# Designing a nanobody against a YlbF family regulator

Target, a YlbF family regulator from the Terrabacteria group: MVPVRRNRMNEKEKLLAMIRENPSIRRYRQLEAIINQDSEIQVKMDTLKQMQQQLVNAREMNKKEAVKHFEQQVETMIETIEDYPLMSEYFALQSDINDMMKAIMEILETGINDDWEQ

Starting nanobody: QVQLQESGGGLVQPGGSLRLSCAASGDISRFQATGWYRQAPGHQRELVAVKVGADFELYTESVKGRFTISRDNARKMVYLQMNSLKPEDTAVYYCNARERRSFTGGGDGKEYWGQGTQVTVSS

In silico complex, binder last:
Amino acid sequence: MVPVRRNRMNEKEKLLAMIRENPSIRRYRQLEAIINQDSEIQVKMDTLKQMQQQLVNAREMNKKEAVKHFEQQVETMIETIEDYPLMSEYFALQSDINDMMKAIMEILETGINDDWEQ
Amino acid sequence: QVQLQESGGGLVQPGGSLRLSCAASGDISRFQATGWYRQAPGHQRELVAVKVGADFELYTESVKGRFTISRDNARKMVYLQMNSLKPEDTAVYYCNARERRSFTGGGDGKEYWGQGTQVTVSS
């Protein structure tokens, strides 16, 4: 390796390659493809989305009993979706990938700060 | 609640090695991310290494190839093996862990920090 001034594009390219080659990210992409084509799961996810919107609306209107009602419905739908083994694994991978992205962003931010201080 | 306790710091000559340990008071298998940060006097705390699951490890550039993060869930330990130490590695090292997010939480999972262990690399 040639000792040269750090190149932000090369570091970014290395990080992107790491993401592409990561087994957990590959598995997440496989599950995402299945989920996007599974009409039963899509209906449940759409229903959850509608319930979440109803909860937001109830909170904005300060309707205490409606908030309690929709919170229970959202919680029950989430439990239903997570009982499906595909979805439990999908959500666990999503959480892991979020933490991977946070770590990558922290590394990139450090590189930006170092460049400024030079 | 989970408590993290670092150990293994100390004074070492340039080129030397240290292994930092982080003992958890609870089951660390429920954490999706574990890591090490460091802070030198007059500097911001910076990420040193992170391990997410079995397959993802990321290191800050200055330690790449010299430091290795690992976990032992059976012993409830997180480690940082530090080789080829340099004076610029002098800092307080902190163990960090983060719980998995709930699907609908929208926020980050709960985060835990140790109290830190001093590493000094000097002739």

The site was largely helical. The nanobody's CDR2 covered a hydrophobic patch formed by target Met18, Met100, Ala103, Ile104 and Ile107. CDR3 formed salt bridges with target Asp96, Asp99 and Lys102, and reached target Leu48, Ile78 and Phe91. Numbering runs sequentially along each chain rather than by an antibody scheme, and all mutations were in the nanobody. Every structure and effect here was computed, and none was measured.

1. Asp55Tyr/Arg98Trp replaced an aspartate whose backbone hydrogen-bonded to target Asn22 and an arginine paired with target Asp99. Modelling suggested much poorer binding than for the starting design. No reliable pose emerged, so the lost salt bridge and added bulk were only possible causes.

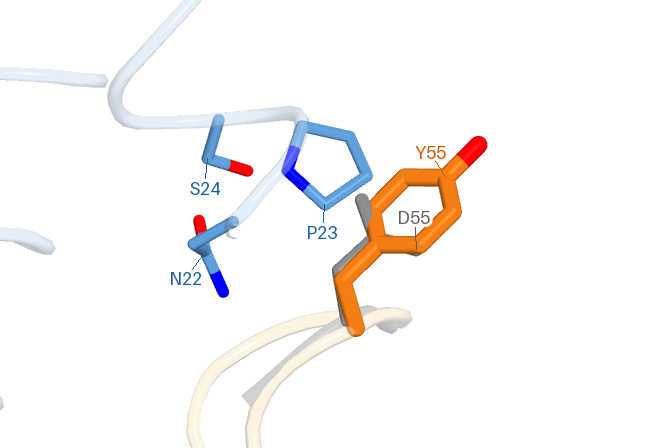
Asp55Tyr overlaid on the earlier pose near target Asn22, Pro23 and Ser24, with the old side chain gray, the new one orange and target residues blue. Only one of the repeated predictions is pictured each time, with dashes for its possible hydrogen bonds; the description keeps to bonds found in a majority of the models.

2. Gln32Arg/Gly107Leu changed a glutamine resting against target Asp96 and a glycine with no stable contact. The variant was predicted to bind more avidly and became the current lead. Arg32 formed a salt bridge with target Asp96, while Leu107 grazed target Leu55 and Arg59. A positive charge beside the acidic helix was the likelier contributor, though neither mutation was tested alone.

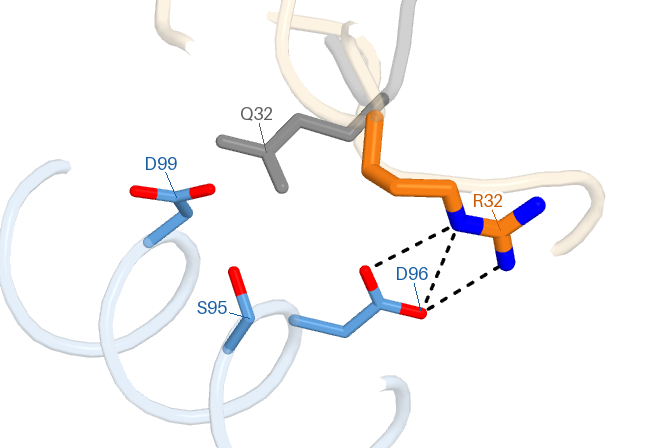
Gln32Arg beside target Ser95, Asp96 and Asp99.

3. In Val50Pro/Thr104Ala/Gly106Leu/Asp108Pro, the valine had contacted target Ala103, the threonine had brushed target Gln52, and the other two lacked stable contacts in the current lead. The predicted verdict was much better, and all four were carried forward. Pro50 added target Ile107, Ala104 settled against target Ile78 and Phe91, and Leu106 met target Gln52, Leu55 and Val56. Pro108 made no lasting contact. The nanobody's Phe103 now lay against target Leu55, Glu71, Val74 and Glu75. Broader hydrophobic coverage, perhaps with a stiffer CDR3, plausibly explained the gain.

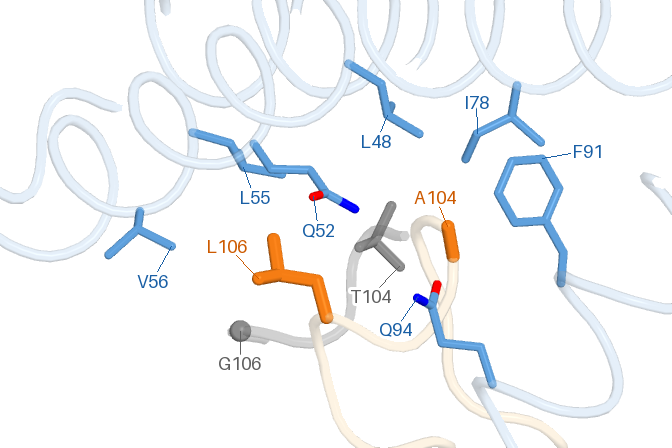
Thr104Ala and Gly106Leu near target Gln52, Leu55, Val56, Ile78 and Phe91, with the old binder overlaid on the new pose.

4. Glu57Ser/Ser102Arg altered a glutamate at the edge of target Met18 and a serine without a regular partner. Predicted binding was essentially unchanged, and the current lead stayed. Ser57 remained peripheral and Arg102 found no partner, suggesting that both positions mattered little.

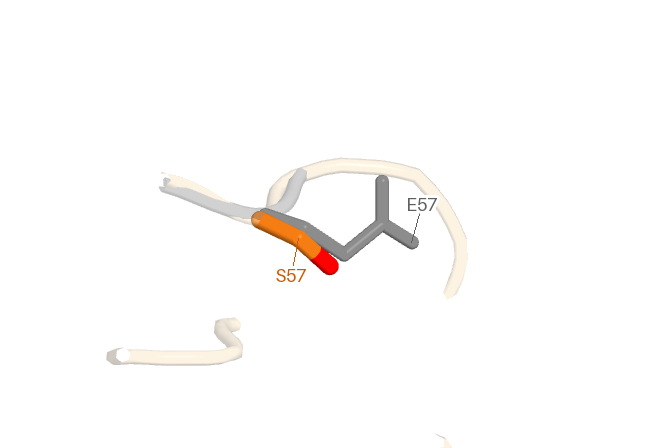
Glu57Ser, with no target residue close enough to be drawn.

5. Arg101Ile/Gly105Lys removed an arginine that lay along target Ser95 and Asn98 and paired with target Asp99, plus a glycine whose backbone bonded to target Asn98. Modelled binding declined. Ile101 only skimmed the helix, Lys105 turned to target Arg59 and Glu71, and the nanobody's Phe103 left target Leu55, Glu71 and Val74. The missing salt bridge and rearranged loop probably both counted.

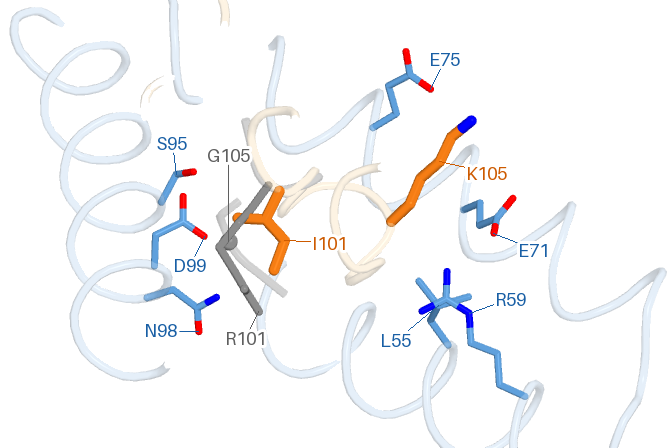
Arg101Ile and Gly105Lys near target Arg59, Glu71, Ser95, Asn98 and Asp99.

6. Phe56Gly/Leu58Val/Tyr59Ser/Leu107Phe changed two residues covering the patch around target Met18 and Ile104, a tyrosine grazing target Ile107 and a leucine against target Arg59. The predicted advantage lay heavily with the current lead. The variant could not be placed reliably, perhaps because glycine and valine were too small to bury that patch.

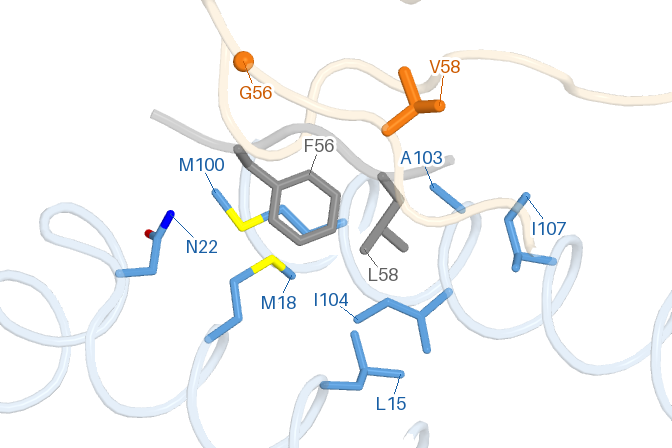
Phe56Gly and Leu58Val overlaid on the earlier pose near target Leu15, Met18, Met100 and Ile104.

7. Pro50Tyr/Arg101Ala/Phe103Tyr/Ala104Tyr replaced the contacts with target Ala103 and Ile107 (Pro50), Asp99 (Arg101), the Val74 surface (Phe103), and Ile78 and Phe91 (Ala104). Modelling suggested poorer binding. Tyr103 hydrogen-bonded to target Glu75, but Tyr50 lost target Ile107, Ala101 could form no salt bridge, and Tyr104 moved to target Gln52. Tyrosine may have been too large for the alanine's niche.

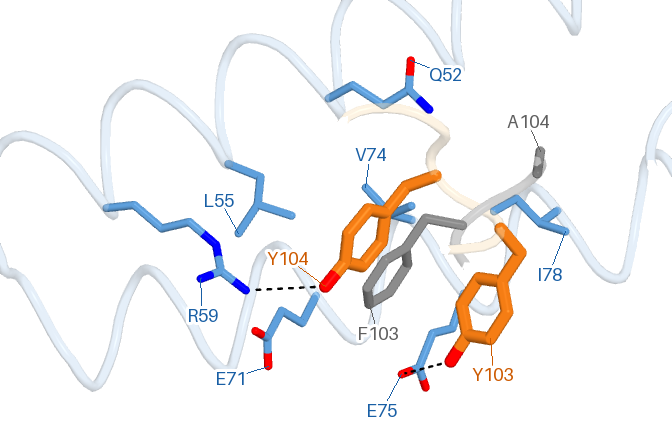
Phe103Tyr and Ala104Tyr near target Gln52, Glu75 and Ile78.

8. Glu57Thr/Arg100Tyr/Phe103Tyr/Leu107Gly changed the peripheral glutamate, an arginine brushing target Ala92 and Ser95, the ring on target Val74 and the leucine on target Arg59. The variant was expected to bind less avidly than the current lead. Tyr100 sat more closely on its two neighbours, but Tyr103 shifted to target Leu48, Ile78 and Phe91, and Gly107 lost contact. The altered CDR3 seating may have outweighed the added packing.

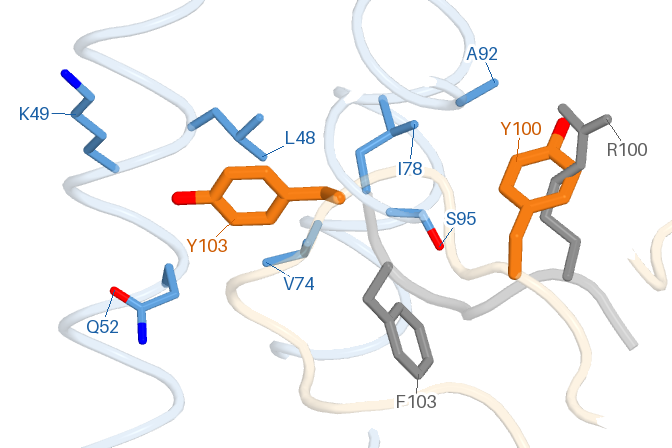
Phe103Tyr and Arg100Tyr near target Leu48, Ile78, Ala92 and Ser95.

9. Asp55Asn/Glu57Val/Arg101Ser/Leu106Glu altered residues at target Asn22, Met18, Asp99 and the Leu55–Val56 patch, respectively. The predicted verdict was much worse. Asn55 disengaged, Val57 stayed marginal, Ser101 bonded to target Ser95 without reaching Asp99, and Glu106 only skirted target Val56 and Arg59. A carboxylate was probably a poor substitute on a hydrophobic patch, though several contacts failed together.

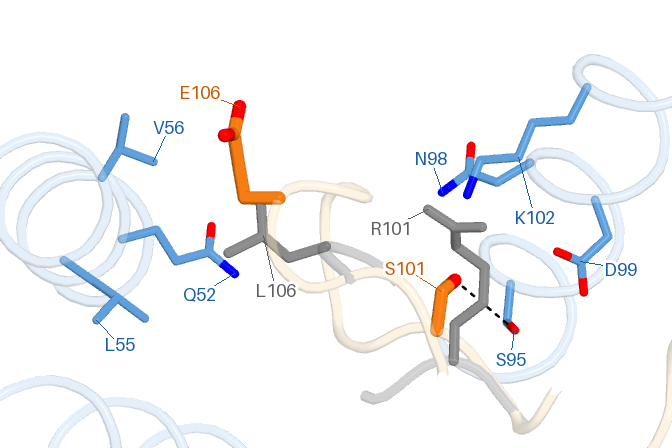
Arg101Ser and Leu106Glu near target Leu55, Val56, Ser95 and Asp99.

10. Glu57Ile/Phe103Tyr/Ala104Val/Leu107Phe changed the residues beside target Met18, Val74, Phe91 and Arg59, respectively. Predicted binding was impaired. Ile57 remained marginal and Phe107 made no stable contact. Val104 moved to target Gln94, Ser95 and Asn98, while Tyr103 took over target Ile78 and Phe91. Even valine may have overfilled the alanine's site.

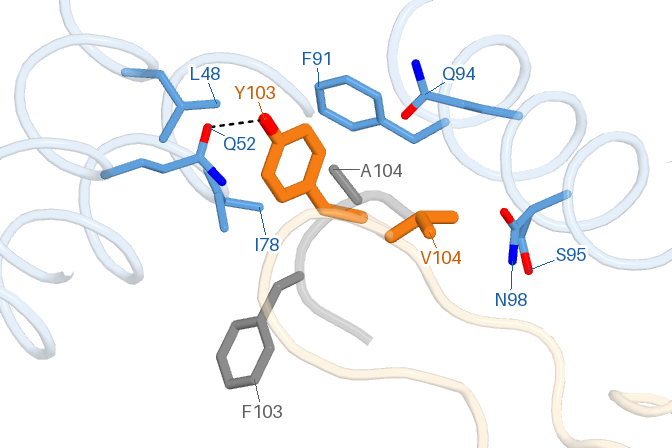
Phe103Tyr and Ala104Val near target Ile78, Phe91, Gln94 and Asn98.

11. Tyr59Val/Phe103Tyr replaced a slight contact with target Ile107 and the ring on target Leu55, Glu71, Val74 and Glu75. Modelled binding held steady, and the current lead was kept. Val59 was equally peripheral, while Tyr103 retained the ring's contacts and hydrogen-bonded to target Glu71. Tyrosine thus seemed tolerable here, pointing to its companion mutations in the earlier losses.

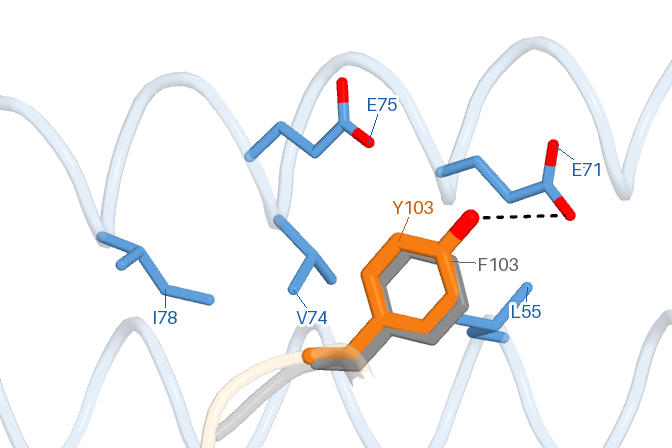
Phe103Tyr against target Leu55, Glu71, Val74 and Glu75.

12. Phe56Leu/Leu58Tyr changed the pair covering target Leu15, Met18, Met100, Ile104 and Ile107. The prediction was a tie, leaving the current lead in place. Tyr58 kept the leucine's partners, while Leu56 retained target Met100 and shifted toward target Asn22, Ile25 and Ile97. The patch apparently accepted another sizeable, largely hydrophobic pair.

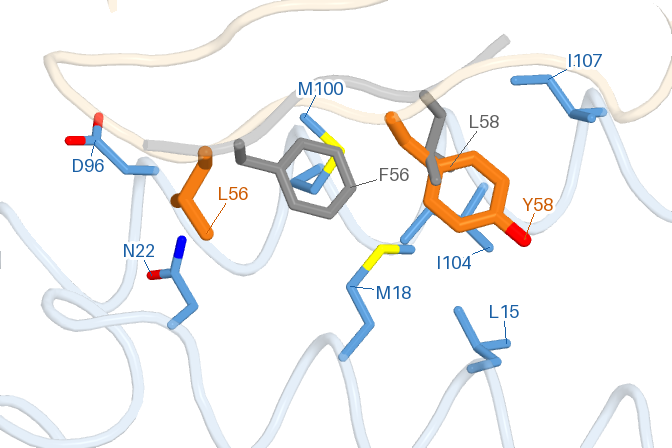
Phe56Leu and Leu58Tyr near target Leu15, Met18, Asn22, Met100 and Ile104.

13. Tyr59Phe/Arg101Asn altered the tyrosine grazing target Ile107 and the arginine paired with target Asp99. Modelling suggested poorer binding. Phe59 stayed at the margin, and Asn101 hydrogen-bonded to target Ser95 and Asp99. Since position 59 had tolerated valine, the likely lesson was that neutral hydrogen bonds did not replace the salt bridge.

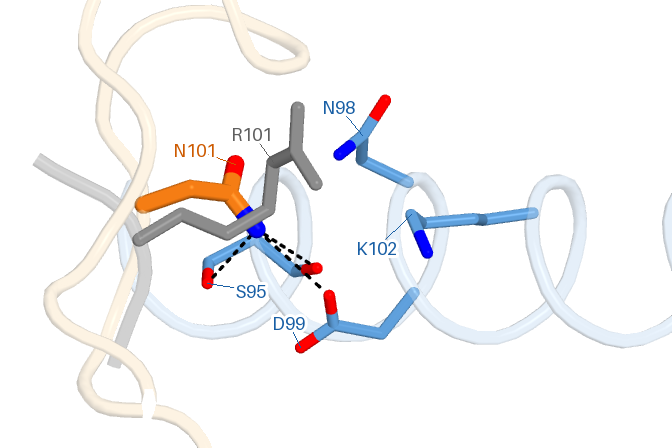
Arg101Asn beside target Ser95, Asn98 and Asp99.

14. Pro50Val/Glu57Ile/Phe103Tyr/Gly105Pro changed residues at target Ile107, Met18, Val74 and Asn98, respectively. The variant was predicted to bind far less avidly. The pose shifted, Val50 kept only target Ala103, and the other three made glancing contacts. Proline lacks an amide hydrogen and restricts the backbone, which may explain why Pro105 lost the bond to target Asn98.

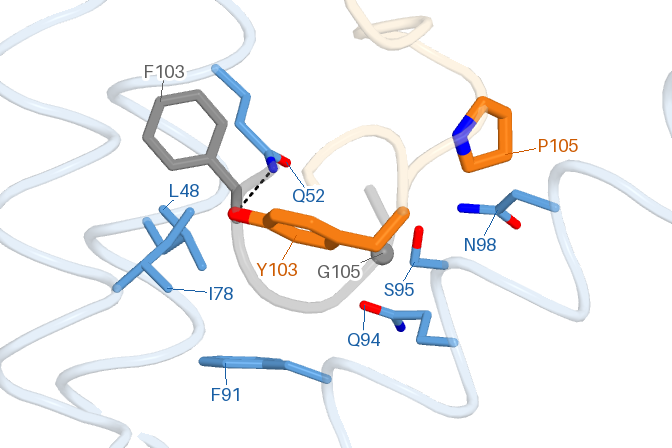
Phe103Tyr and Gly105Pro near target Gln52, Ile78, Gln94 and Asn98, with the old binder overlaid on the new pose.

15. Arg32Gly/Phe103Val replaced the salt bridge to target Asp96 and the ring spanning target Leu55, Glu71, Val74 and Glu75. The predicted verdict was worse. Gly32 scarcely reached target Asp96, Val103 covered only target Val74 and Ile78, and the nanobody's Arg101 lost its salt bridge too. Reduced charge pairing and burial were both plausible causes.

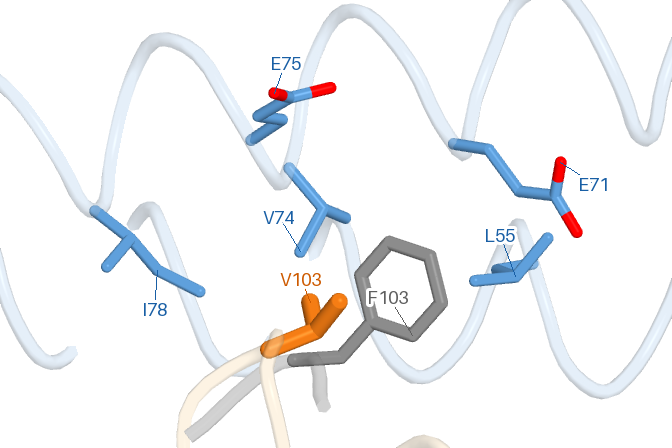
Phe103Val near target Leu55, Val74 and Ile78.

16. Arg32Tyr/Phe56Leu changed the partner of target Asp96 and the ring on target Met18, Met100 and Ile104. Predicted binding was severely impaired, and no dependable pose was found. Suspicion fell on Arg32Tyr, because Leu56 had been tolerated before, although only alongside Tyr58.

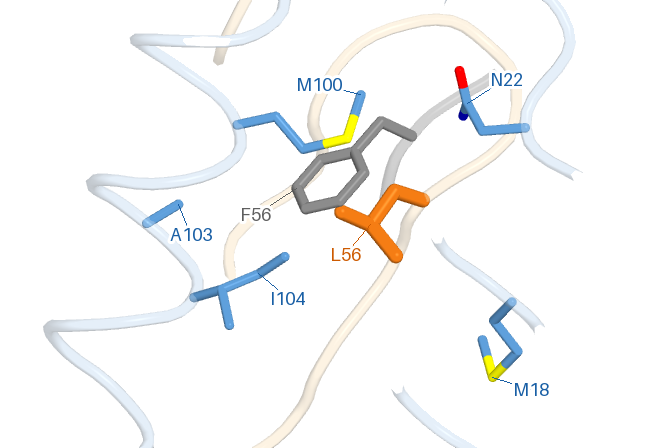
Phe56Leu near target Met18, Met100 and Ile104.

17. Pro50Leu/Asp55Val replaced the proline on target Ala103 and Ile107 and the aspartate at target Asn22 and Pro23. Modelled binding declined sharply. Leu50 kept only target Ala103, Val55 disengaged, and the nanobody's Tyr37 and Leu47 lost their packing against target Glu106. The pair may have disturbed how CDR2 and the adjoining framework lay on the target.

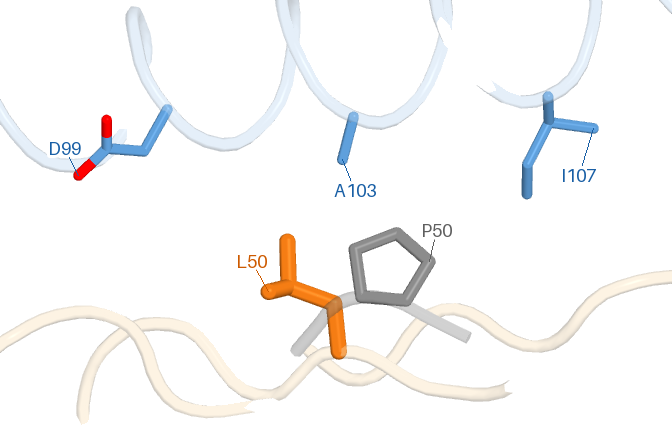
Pro50Leu near target Asp99, Ala103 and Ile107.

18. Val52Phe/Phe103His changed a valine nestled against target Asp96, Asp99 and Met100, and the ring on target Val74. The prediction strongly favored the current lead. Without a credible pose, crowding by Phe52 and the greater polarity of His103 remained conjectures.

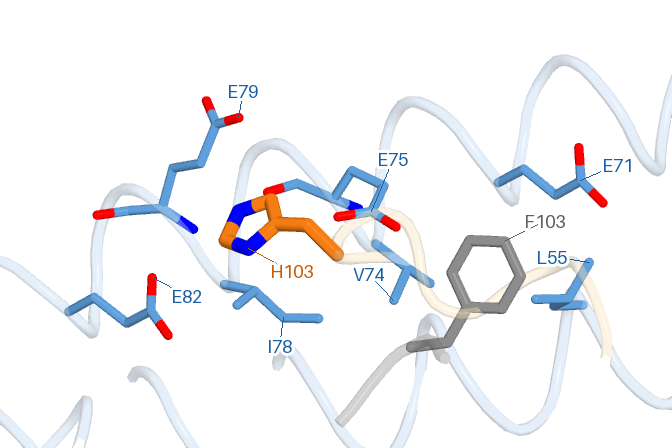
Phe103His overlaid on the earlier pose near target Leu55, Glu71, Val74 and Glu75.

The best design was variant 3, carrying Gln32Arg/Val50Pro/Thr104Ala/Gly106Leu/Gly107Leu/Asp108Pro. It was predicted to bind far better than the starting nanobody, with moderate confidence in the modelled interface.

Final nanobody: QVQLQESGGGLVQPGGSLRLSCAASGDISRFRATGWYRQAPGHQRELVAPKVGADFELYTESVKGRFTISRDNARKMVYLQMNSLKPEDTAVYYCNARERRSFAGLLPGKEYWGQGTQVTVSS

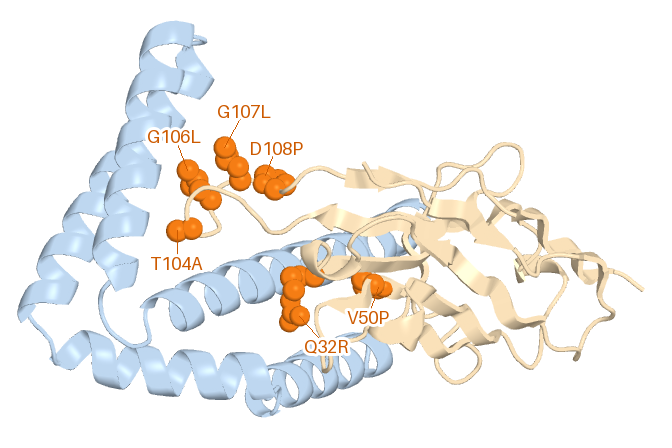
The final complex, with the target pale blue, the nanobody pale orange and side chains that differ from the start as orange spheres.

Overall, the predictions favored a binder that paired charges with the target's acidic helix and covered the hydrophobic surfaces on either side. Arginines at nanobody positions 32 and 101 suited target Asp96 and Asp99. Sizeable hydrophobic residues at 56 and 58 suited the patch around target Met18, with compact Pro50 and Val52 nearby. In CDR3, the favored arrangement had phenylalanine or tyrosine at 103 against target Val74, alanine at 104 against target Ile78 and Phe91, glycine at 105, and leucines at 106 and 107 along target Leu55, Val56 and Arg59. Nanobody positions 57, 59 and 102 appeared permissive.

The predictions argued against removing either arginine, replacing Asp55 or Pro50, shrinking 56 and 58 together, enlarging 52, 104 or 105, and placing an acid at 106. Because mutations always came in groups, these preferences remained inferences.